# Fitting a nanobody to a BLUF domain

How can one binder satisfy oily side chains, charges and exposed backbone all at once? That was the problem on this BLUF domain-containing protein from Alteromonas, where a partly hydrophobic helix lay beside strands and acidic loops.

The target sequence: MFRLIYVSDVNQDLLDSDALASLLTKARKNNAELDLTGMLLCDYVNFFQVLEGDEQQVRKLFDVIKRDQRHTNVVIVAEESCSDRLFGQWRMGFSSLENVDKQDLSRLNAEEAKALAATYANFHEKS

The starting nanobody: QVQLQESGGGLVQAGGSLRLSCAASGITISNSLMAWYRQTPGKQRERIAIIFGNSRTSYVDSVKGRFTISRDDAKNTMYLQMNSLIPEDTAVYYCNLLAVTFESIGKFWGRGTQVTVSS

Folding the sequences together gives this model.
Amino acid sequence: MFRLIYVSDVNQDLLDSDALASLLTKARKNNAELDLTGMLLCDYVNFFQVLEGDEQQVRKLFDVIKRDQRHTNVVIVAEESCSDRLFGQWRMGFSSLENVDKQDLSRLNAEEAKALAATYANFHEKS
Amino acid sequence: QVQLQESGGGLVQAGGSLRLSCAASGITISNSLMAWYRQTPGKQRERIAIIFGNSRTSYVDSVKGRFTISRDDAKNTMYLQMNSLIPEDTAVYYCNLLAVTFESIGKFWGRGTQVTVSS
């Protein structure tokens, strides 16, 4: 199993509840068909997204995501082989980054990105 | 069931202030995306302010510096403080919430509250 984490710059002109609902609805449908799971975090400046599943399917989906006009400057910050999903209950979760409002997402390295993903997996798992 | 209930609208003279409230029931707002929209007759609904779960906010240019969106998670309520009102702010104001759960993604709207600014 493969995990990919990217960070991108939000296109603030296109970000509203309709755009997010459409993005999340489409992501959940596609992820259900491809057996992917994930979480989308947003702090209004950046998206931080975790994708988990078969490596080929994750990479194909990422190519589609990279071209989405709702963000720019899409950068992979971590890639790893994994035995377990962090977000196995979520076809695509969403959080507005309450616990990371002081972090500079654009400067995360791979270890920091994996730790942030694990932090959010623990919050949602316990709730 | 999720319900949003707006209050605080009314008639106010130009230069005055109003505070709108949007009380949510049936859902906890702390990780939701919430927004205020307004609509004048014959025009499309316009998003004027948005608040994220981490209390980061954004405003359209026409209200920046005059309006402040906020929320109180303990009261499960979002607010819009409107200062220095002008007649162009006359509209029906709507509360909007995007909810994401394990099972569903839902958009919810309040019924609206009228704000009328007289010169």
């Amino acid at each position: 199993m493969f995990r990919l984490i990217y960070v991108s710059d939000v296109n603030q002109d296109l970000l509203d509840s309709d755009a997010l609902a459409s993005l999340l609805t489409k992501a959940r449908k596609n992820n259900a068909e491809l057996d992917l799971t994930g979480m989308l975090l947003c702090d209004y400046v950046n998206f931080f997204q975790v994708l988990e599943g078969d490596e080929q399917q994750v990479r194909k989906l990422f190519d589609v995501i990279k071209r989405d006009q709702r963000h720019t400057n899409v950068v992979i910050v971590a890639e790893e082989s994994c035995s377990d999903r962090l977000f196995g209950q979520w076809r695509m979760g969403f959080s507005s980054l309450e616990n990371v409002d002081k972090q500079d997402l654009s400067r995360l390295n791979a270890e920091e990105a994996k730790a942030l993903a694990a932090t959010y997996a623990n919050f949602h798992e316990k709730s | 069931q999720v319900q949003l209930q707006e209050s605080g609208g009314g008639l106010v003279q130009a230069g005055g202030s109003l505070r709108l409230s949007c009380a949510a029931s049936g859902i906890t707002i702390s990780n939701s995306l919430m927004a205020w929209y307004r609509q004048t007759p014959g025009k499309q609904r316009e998003r004027i302010a948005i608040i994220f779960g981490n209390s980061r906010t954004s405003y359209v240019d026409s209200v920046k510096g005059r309006f402040t969106i906020s929320r109180d998670d303990a009261k499960n309520t979002m607010y819009l403080q409107m200062n220095s009102l002008i007649p162009e702010d006359t509209a029906v104001y709507y509360c909007n919430l995007l909810a994401v759960t394990f099972e569903s993604i839902g958009k919810f709207w309040g019924r609206g509250t009228q704000v009328t600014v007289s010169s």

All the structures and binding outcomes here were computed, and none was measured. Numbering runs sequentially along each chain, without an antibody scheme. Mutated residues always belong to the nanobody, and each mutant was built on and compared with the incumbent, the best design up to that point.

## Lysine at 54 and 56, serine at 105

We begin with lysine in place of both Asn54 and Arg56 in CDR2, and serine in place of Ile105 in CDR3. On the target, Asn54 touched Glu98, Arg56 formed a salt bridge with Asp43, and Ile105 lay along the helix from Ala21 to Arg28.

With these mutations, predicted binding went down. No reliable pose emerged, so lost helix packing was only a suspect.

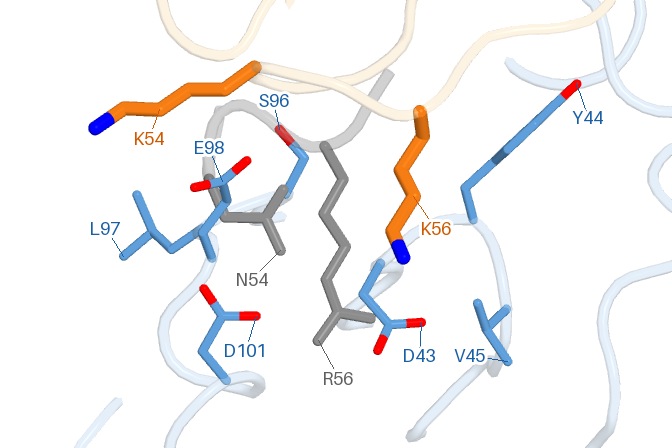
Lysines at 54 and 56 near target Asp43 and Glu98, with old side chains gray, new ones orange and target residues blue. Each close-up shows one of several predicted models, with close polar atoms joined by dashes; some don't hold up in repeat predictions, and the text doesn't count them.

## Glutamate at 104

Next came glutamate in place of Ser104, whose CDR3 backbone hydrogen-bonded to target Arg28.

Against the incumbent, the mutant was predicted to be about equivalent, and was set aside. The glutamate only grazed Arg28: neighboring opposite charges had not produced a salt bridge.

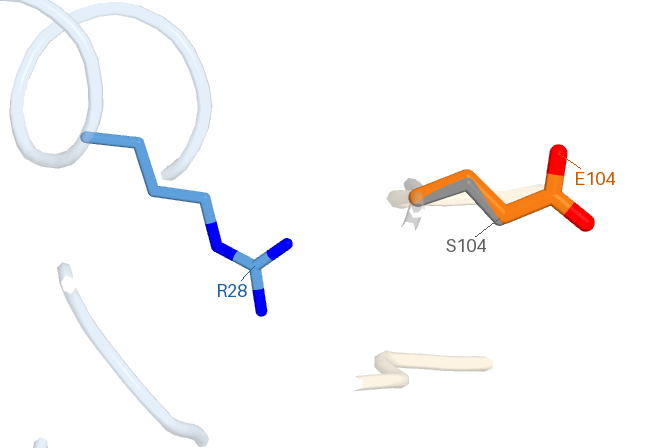
Glutamate at 104 with target Arg28.

## Alanine at 30, lysine at 56, phenylalanine at 98

This mutant had alanine in place of Ser30, lysine in place of Arg56 and phenylalanine in place of Leu98. The old residues respectively brushed target Glu98, paired with Asp43, and covered Leu20 and Ala21.

The changes seemed to do little for predicted binding and were not kept. Lysine preserved the salt bridge, alanine made no lasting contact, and phenylalanine reached further, to target Ser17, Leu24 and Phe94. Broader contact brought no net gain.

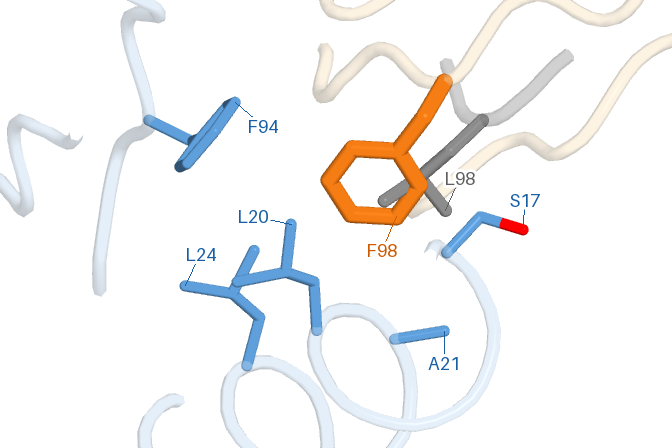
Phenylalanine at 98 with target Ser17, Leu20, Ala21, Leu24 and Phe94.

## Glycine at 31

In CDR1, glycine went in place of Asn31, which had only skimmed target Ser96 and Glu98.

The computed verdict was an improvement, making this the incumbent. The backbones of binder residues 31 to 33 now hydrogen-bonded to target Ser96, and binder Ser30 bonded to Glu98. Glycine's small size and flexibility probably let the loop settle closer.

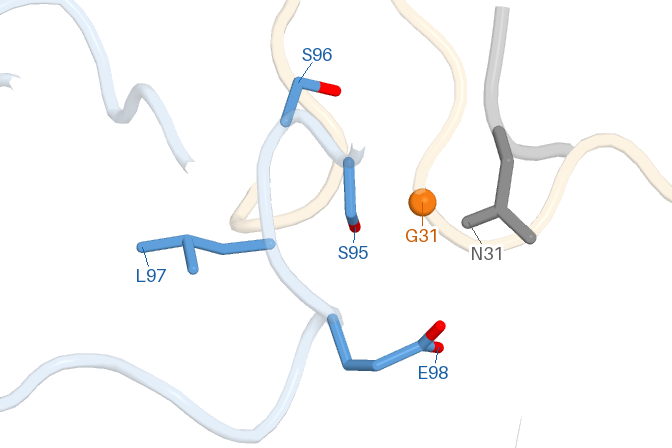
Glycine at 31 beside target Ser95 through Glu98.

## Serine at 105, glutamate at 107

Here we had serine in place of the helix-contacting Ile105, and glutamate in place of Lys107, which formed a salt bridge with target Asp18.

With both applied, expected binding fell sharply, and no dependable pose remained. Removing hydrophobic bulk and placing an acid near an acid could each have contributed.

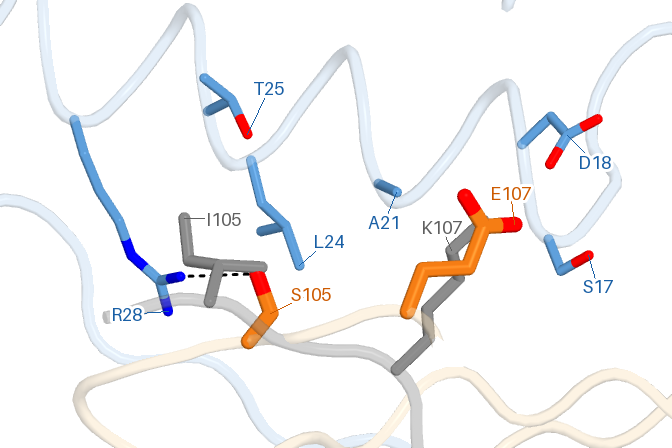
Serine at 105 and glutamate at 107 with target Asp18, Ala21, Leu24 and Arg28.

## Alanine at 30, serine at 52, tyrosine at 56

Alanine went in place of Ser30, serine in place of Phe52 and tyrosine in place of Arg56. Ser30 had bonded to target Glu98 and Arg56 to Asp43, while Phe52 nestled among Leu15, Cys42, Asp43, Tyr44 and Ser96.

Relative to the incumbent, the prediction was far worse, with no trustworthy pose. Losing the ring was a plausible cause, though it was not isolated.

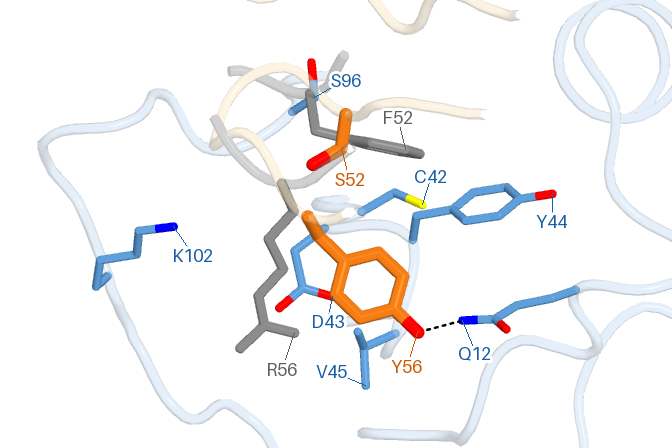
Serine at 52 and tyrosine at 56 with target Cys42, Asp43, Tyr44 and Ser96.

## Histidine at 55, asparagine at 56

This CDR2 pair was histidine in place of Ser55, which hydrogen-bonded to target Asn99, and asparagine in place of Arg56, the partner of target Asp43.

The changes seemed to help predicted binding, and both were carried forward. Histidine rested against Asn99, and asparagine bonded to the backbone of Asp43. The salt bridge was apparently dispensable, although neither mutation could claim the gain alone.

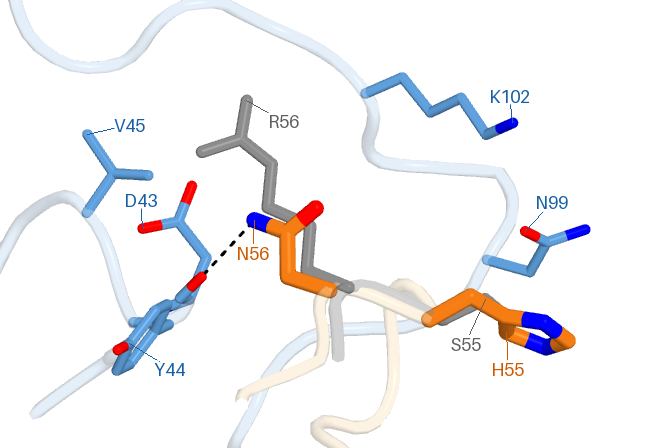
Histidine at 55 and asparagine at 56 with target Asp43, Tyr44 and Asn99.

## Leucine at 52, serine at 102

Leucine went in place of Phe52, in its niche by target Leu15 and Tyr44, and serine in place of Phe102, which touched target Trp90.

In sum, this was a predicted setback. Serine still touched Trp90, but leucine missed Leu15 and Cys42, and some binder backbone bonds to target Ser96 and Asn99 vanished. The ring at 52 may have been bracing the nearby loops.

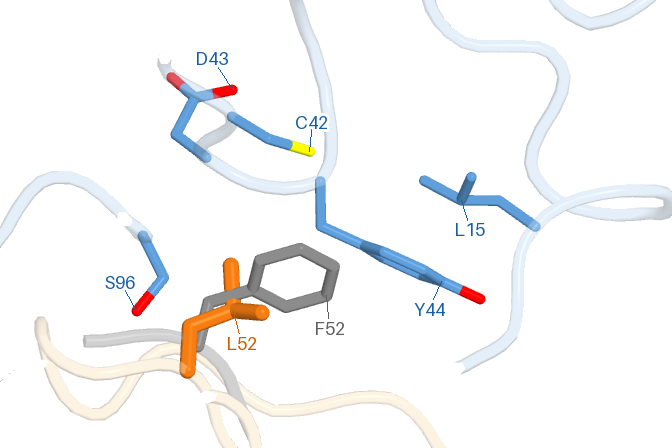
Leucine at 52 with target Leu15, Cys42, Asp43, Tyr44 and Ser96.

## Valine at 31, methionine at 52, proline at 96

This mutant put valine in place of Gly31, methionine in place of Phe52 and proline in place of the binder's Asn96. The first two contacted target Ser96, and the asparagine bonded to target Ser17.

Once these were applied, computed binding dropped steeply and the pose became uncertain. Valine might have crowded the close backbone approach, and proline cannot donate a hydrogen bond, but the causes were inseparable.

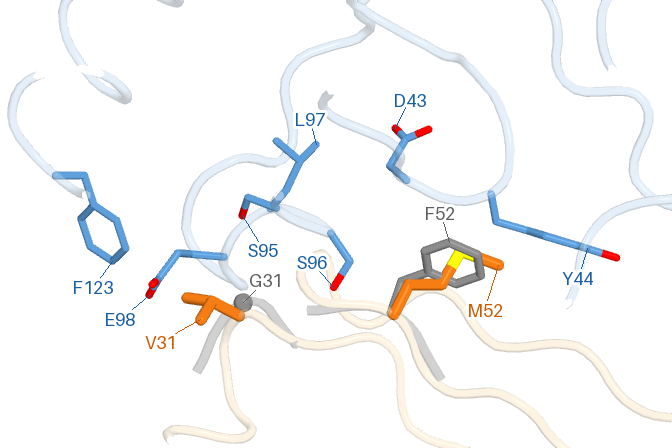
Valine at 31 and methionine at 52, laid onto the earlier design's pose, with target Tyr44 and Ser96.

## Asparagine at 100

In CDR3, asparagine went in place of Val100, which sat against target Phe94.

Beside the incumbent, this mutant was predicted to be worse. Asparagine kept that contact and bonded to target Arg28, but binder Ile105 lost touch with Thr25, and Lys107 stopped nestling against Asp18. A polar amide probably suited this aromatic neighbor poorly.

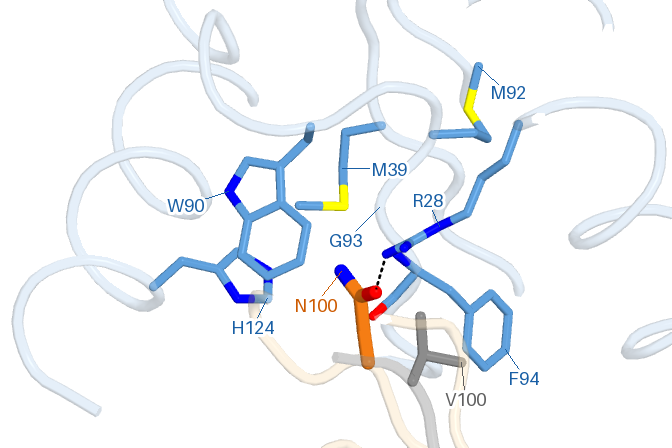
Asparagine at 100 with target Arg28, Gly93 and Phe94.

## Isoleucine at 33, threonine at 35, leucine at 107

Then came isoleucine in place of Leu33, threonine in place of Ala35 and leucine in place of Lys107. Leu33 touched target Ser17, Ala35 had no regular partner, and Lys107 paired with target Asp18.

The combination seemed to help modelled binding and became the incumbent. On the target, isoleucine met Phe94 and Ser96, threonine hydrogen-bonded to Ser17, and leucine lay against Ser17 and Asp18. Binder His55 also bonded to Asn99. Together, these contacts may have outweighed the lost salt bridge.

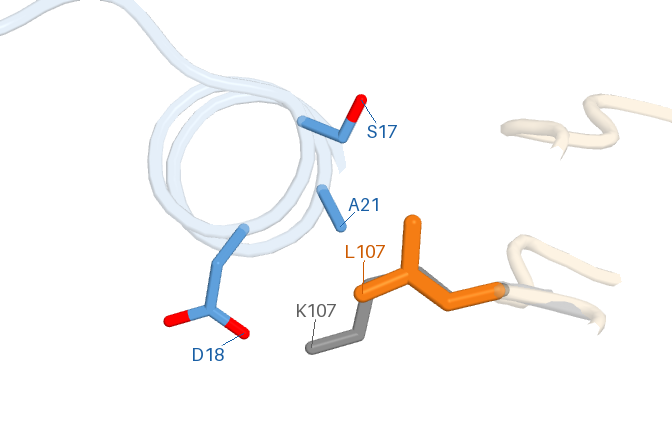
Leucine at 107 with target Ser17, Asp18 and Ala21.

## Threonine at 30 and 100

Threonine went in place of both Ser30, by now only brushing target Glu98, and Val100, against target Phe94.

The predicted result was a large setback. Thr30 had no stable contact, Thr100 still touched Phe94, and binder His55 lost its bond to Asn99. Polarity at 100 may again have been costly, but the contacts hardly explained so large a drop.

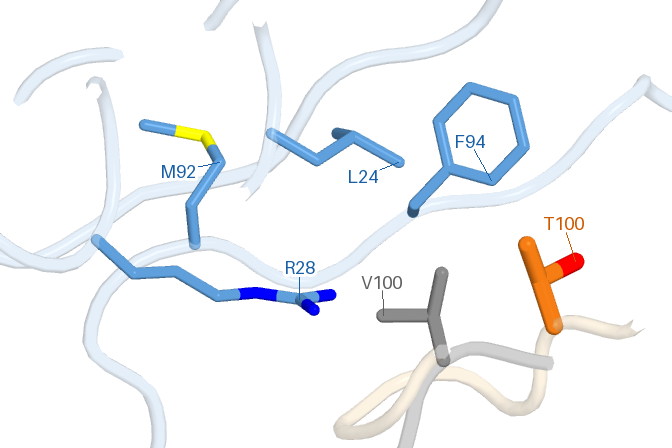
Threonine at 100 with target Leu24, Arg28, Met92 and Phe94.

## Lysine at 54, glycine at 58, isoleucine at 101

This mutant had lysine in place of Asn54, glycine in place of Ser58 and isoleucine in place of Thr101. On the target, Asn54 engaged Ser96, Leu97 and Lys102, Ser58 bonded to Tyr44, and Thr101's backbone bonded to Arg28.

With these applied, predicted binding went down a long way. Lysine and isoleucine found no lasting partners, and glycine scarcely reached Tyr44. Several backbone bonds to target Ser96 disappeared, which a new salt bridge from binder Arg71 to Glu98 apparently could not offset.

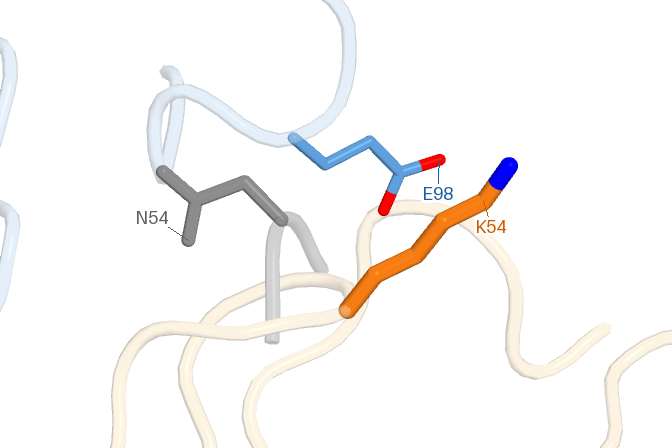
Lysine at 54 with target Glu98, the old binder laid onto the new pose.

## Methionine at 52

Here the sole mutation was methionine in place of Phe52, whose contacts spanned target Leu15 to Ser96.

Compared with the incumbent, the prediction was worse. Methionine lost Leu15, and CDR1 lost backbone bonds to Ser96, despite new bonds from binder Tyr37 and Arg47 elsewhere. The echo of leucine suggested that this niche needed the ring's shape as well as hydrophobicity.

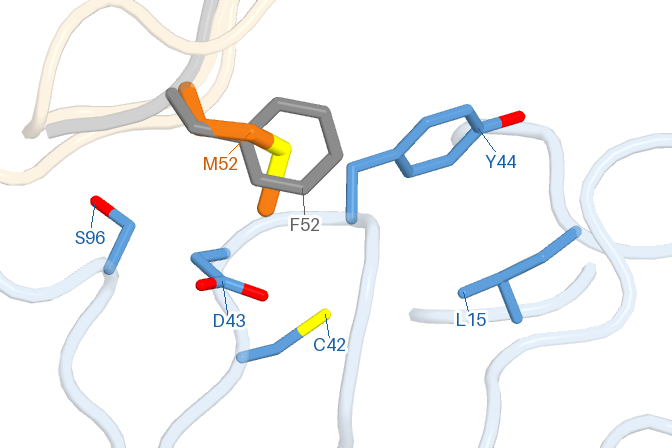
Methionine at 52 with target Leu15, Cys42, Asp43, Tyr44 and Ser96.

## Threonine at 33, methionine at 57

Threonine went in place of Ile33, which contacted target Phe94 and Ser96, and methionine in place of Thr57, which grazed target Tyr44.

The changes seemed to hurt predicted binding badly. Methionine remained peripheral, threonine shifted to target Leu20, and binder His55 lost its bond to Asn99. Giving up hydrophobic contact with Phe94 was the likelier cause, though unproven.

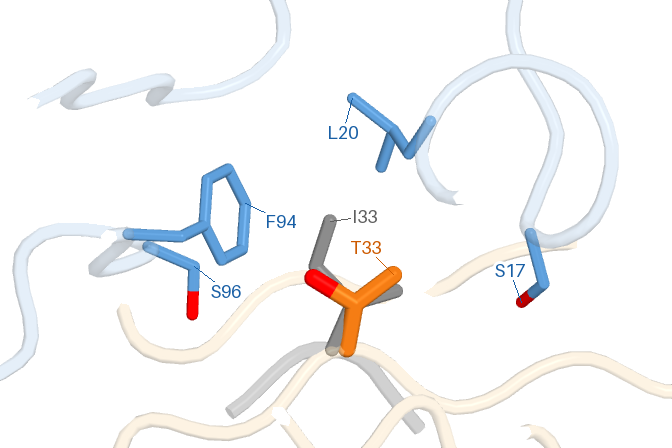
Threonine at 33 with target Ser17, Leu20, Phe94 and Ser96.

## What the target wanted

The best design carried Gly31, Ile33, Thr35, His55, Asn56 and Leu107. It was predicted to be far better than the start, with a confidently modelled interface.

Its sequence: QVQLQESGGGLVQAGGSLRLSCAASGITISGSIMTWYRQTPGKQRERIAIIFGNHNTSYVDSVKGRFTISRDDAKNTMYLQMNSLIPEDTAVYYCNLLAVTFESIGLFWGRGTQVTVSS

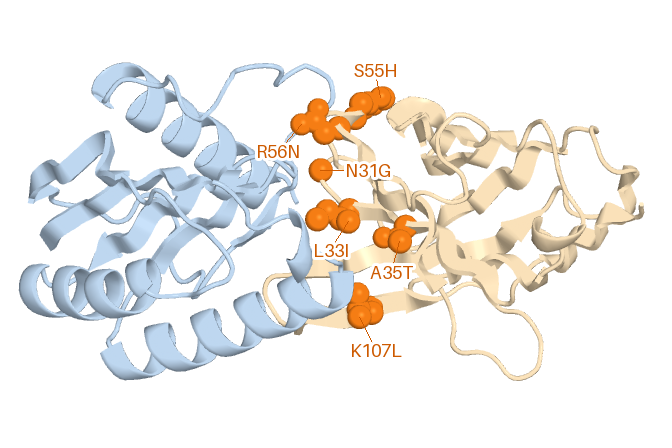
The final complex, with the target pale blue, the binder pale orange and side chains differing from the start as orange spheres.

The predictions favored glycine at binder position 31, allowing backbone bonds to target Ser96, and phenylalanine at 52, between target Leu15 and Tyr44. They favored nonpolar side chains at 33 and 100 against target Phe94, and at 98 and 105 along the helix. Polar residues at 35, 55, 56 and 58 bonded to target Ser17, Asn99, Asp43 and Tyr44 respectively, although most evidence beyond positions 31, 52 and 100 came from combined mutations.

The predictions argued against replacing the ring at 52, making the hydrophobic contacts polar, or disturbing the backbone pairing at Ser96. Salt bridges to target Asp43 and Asp18 proved expendable in the models, where close fit appeared to matter more than matching charges.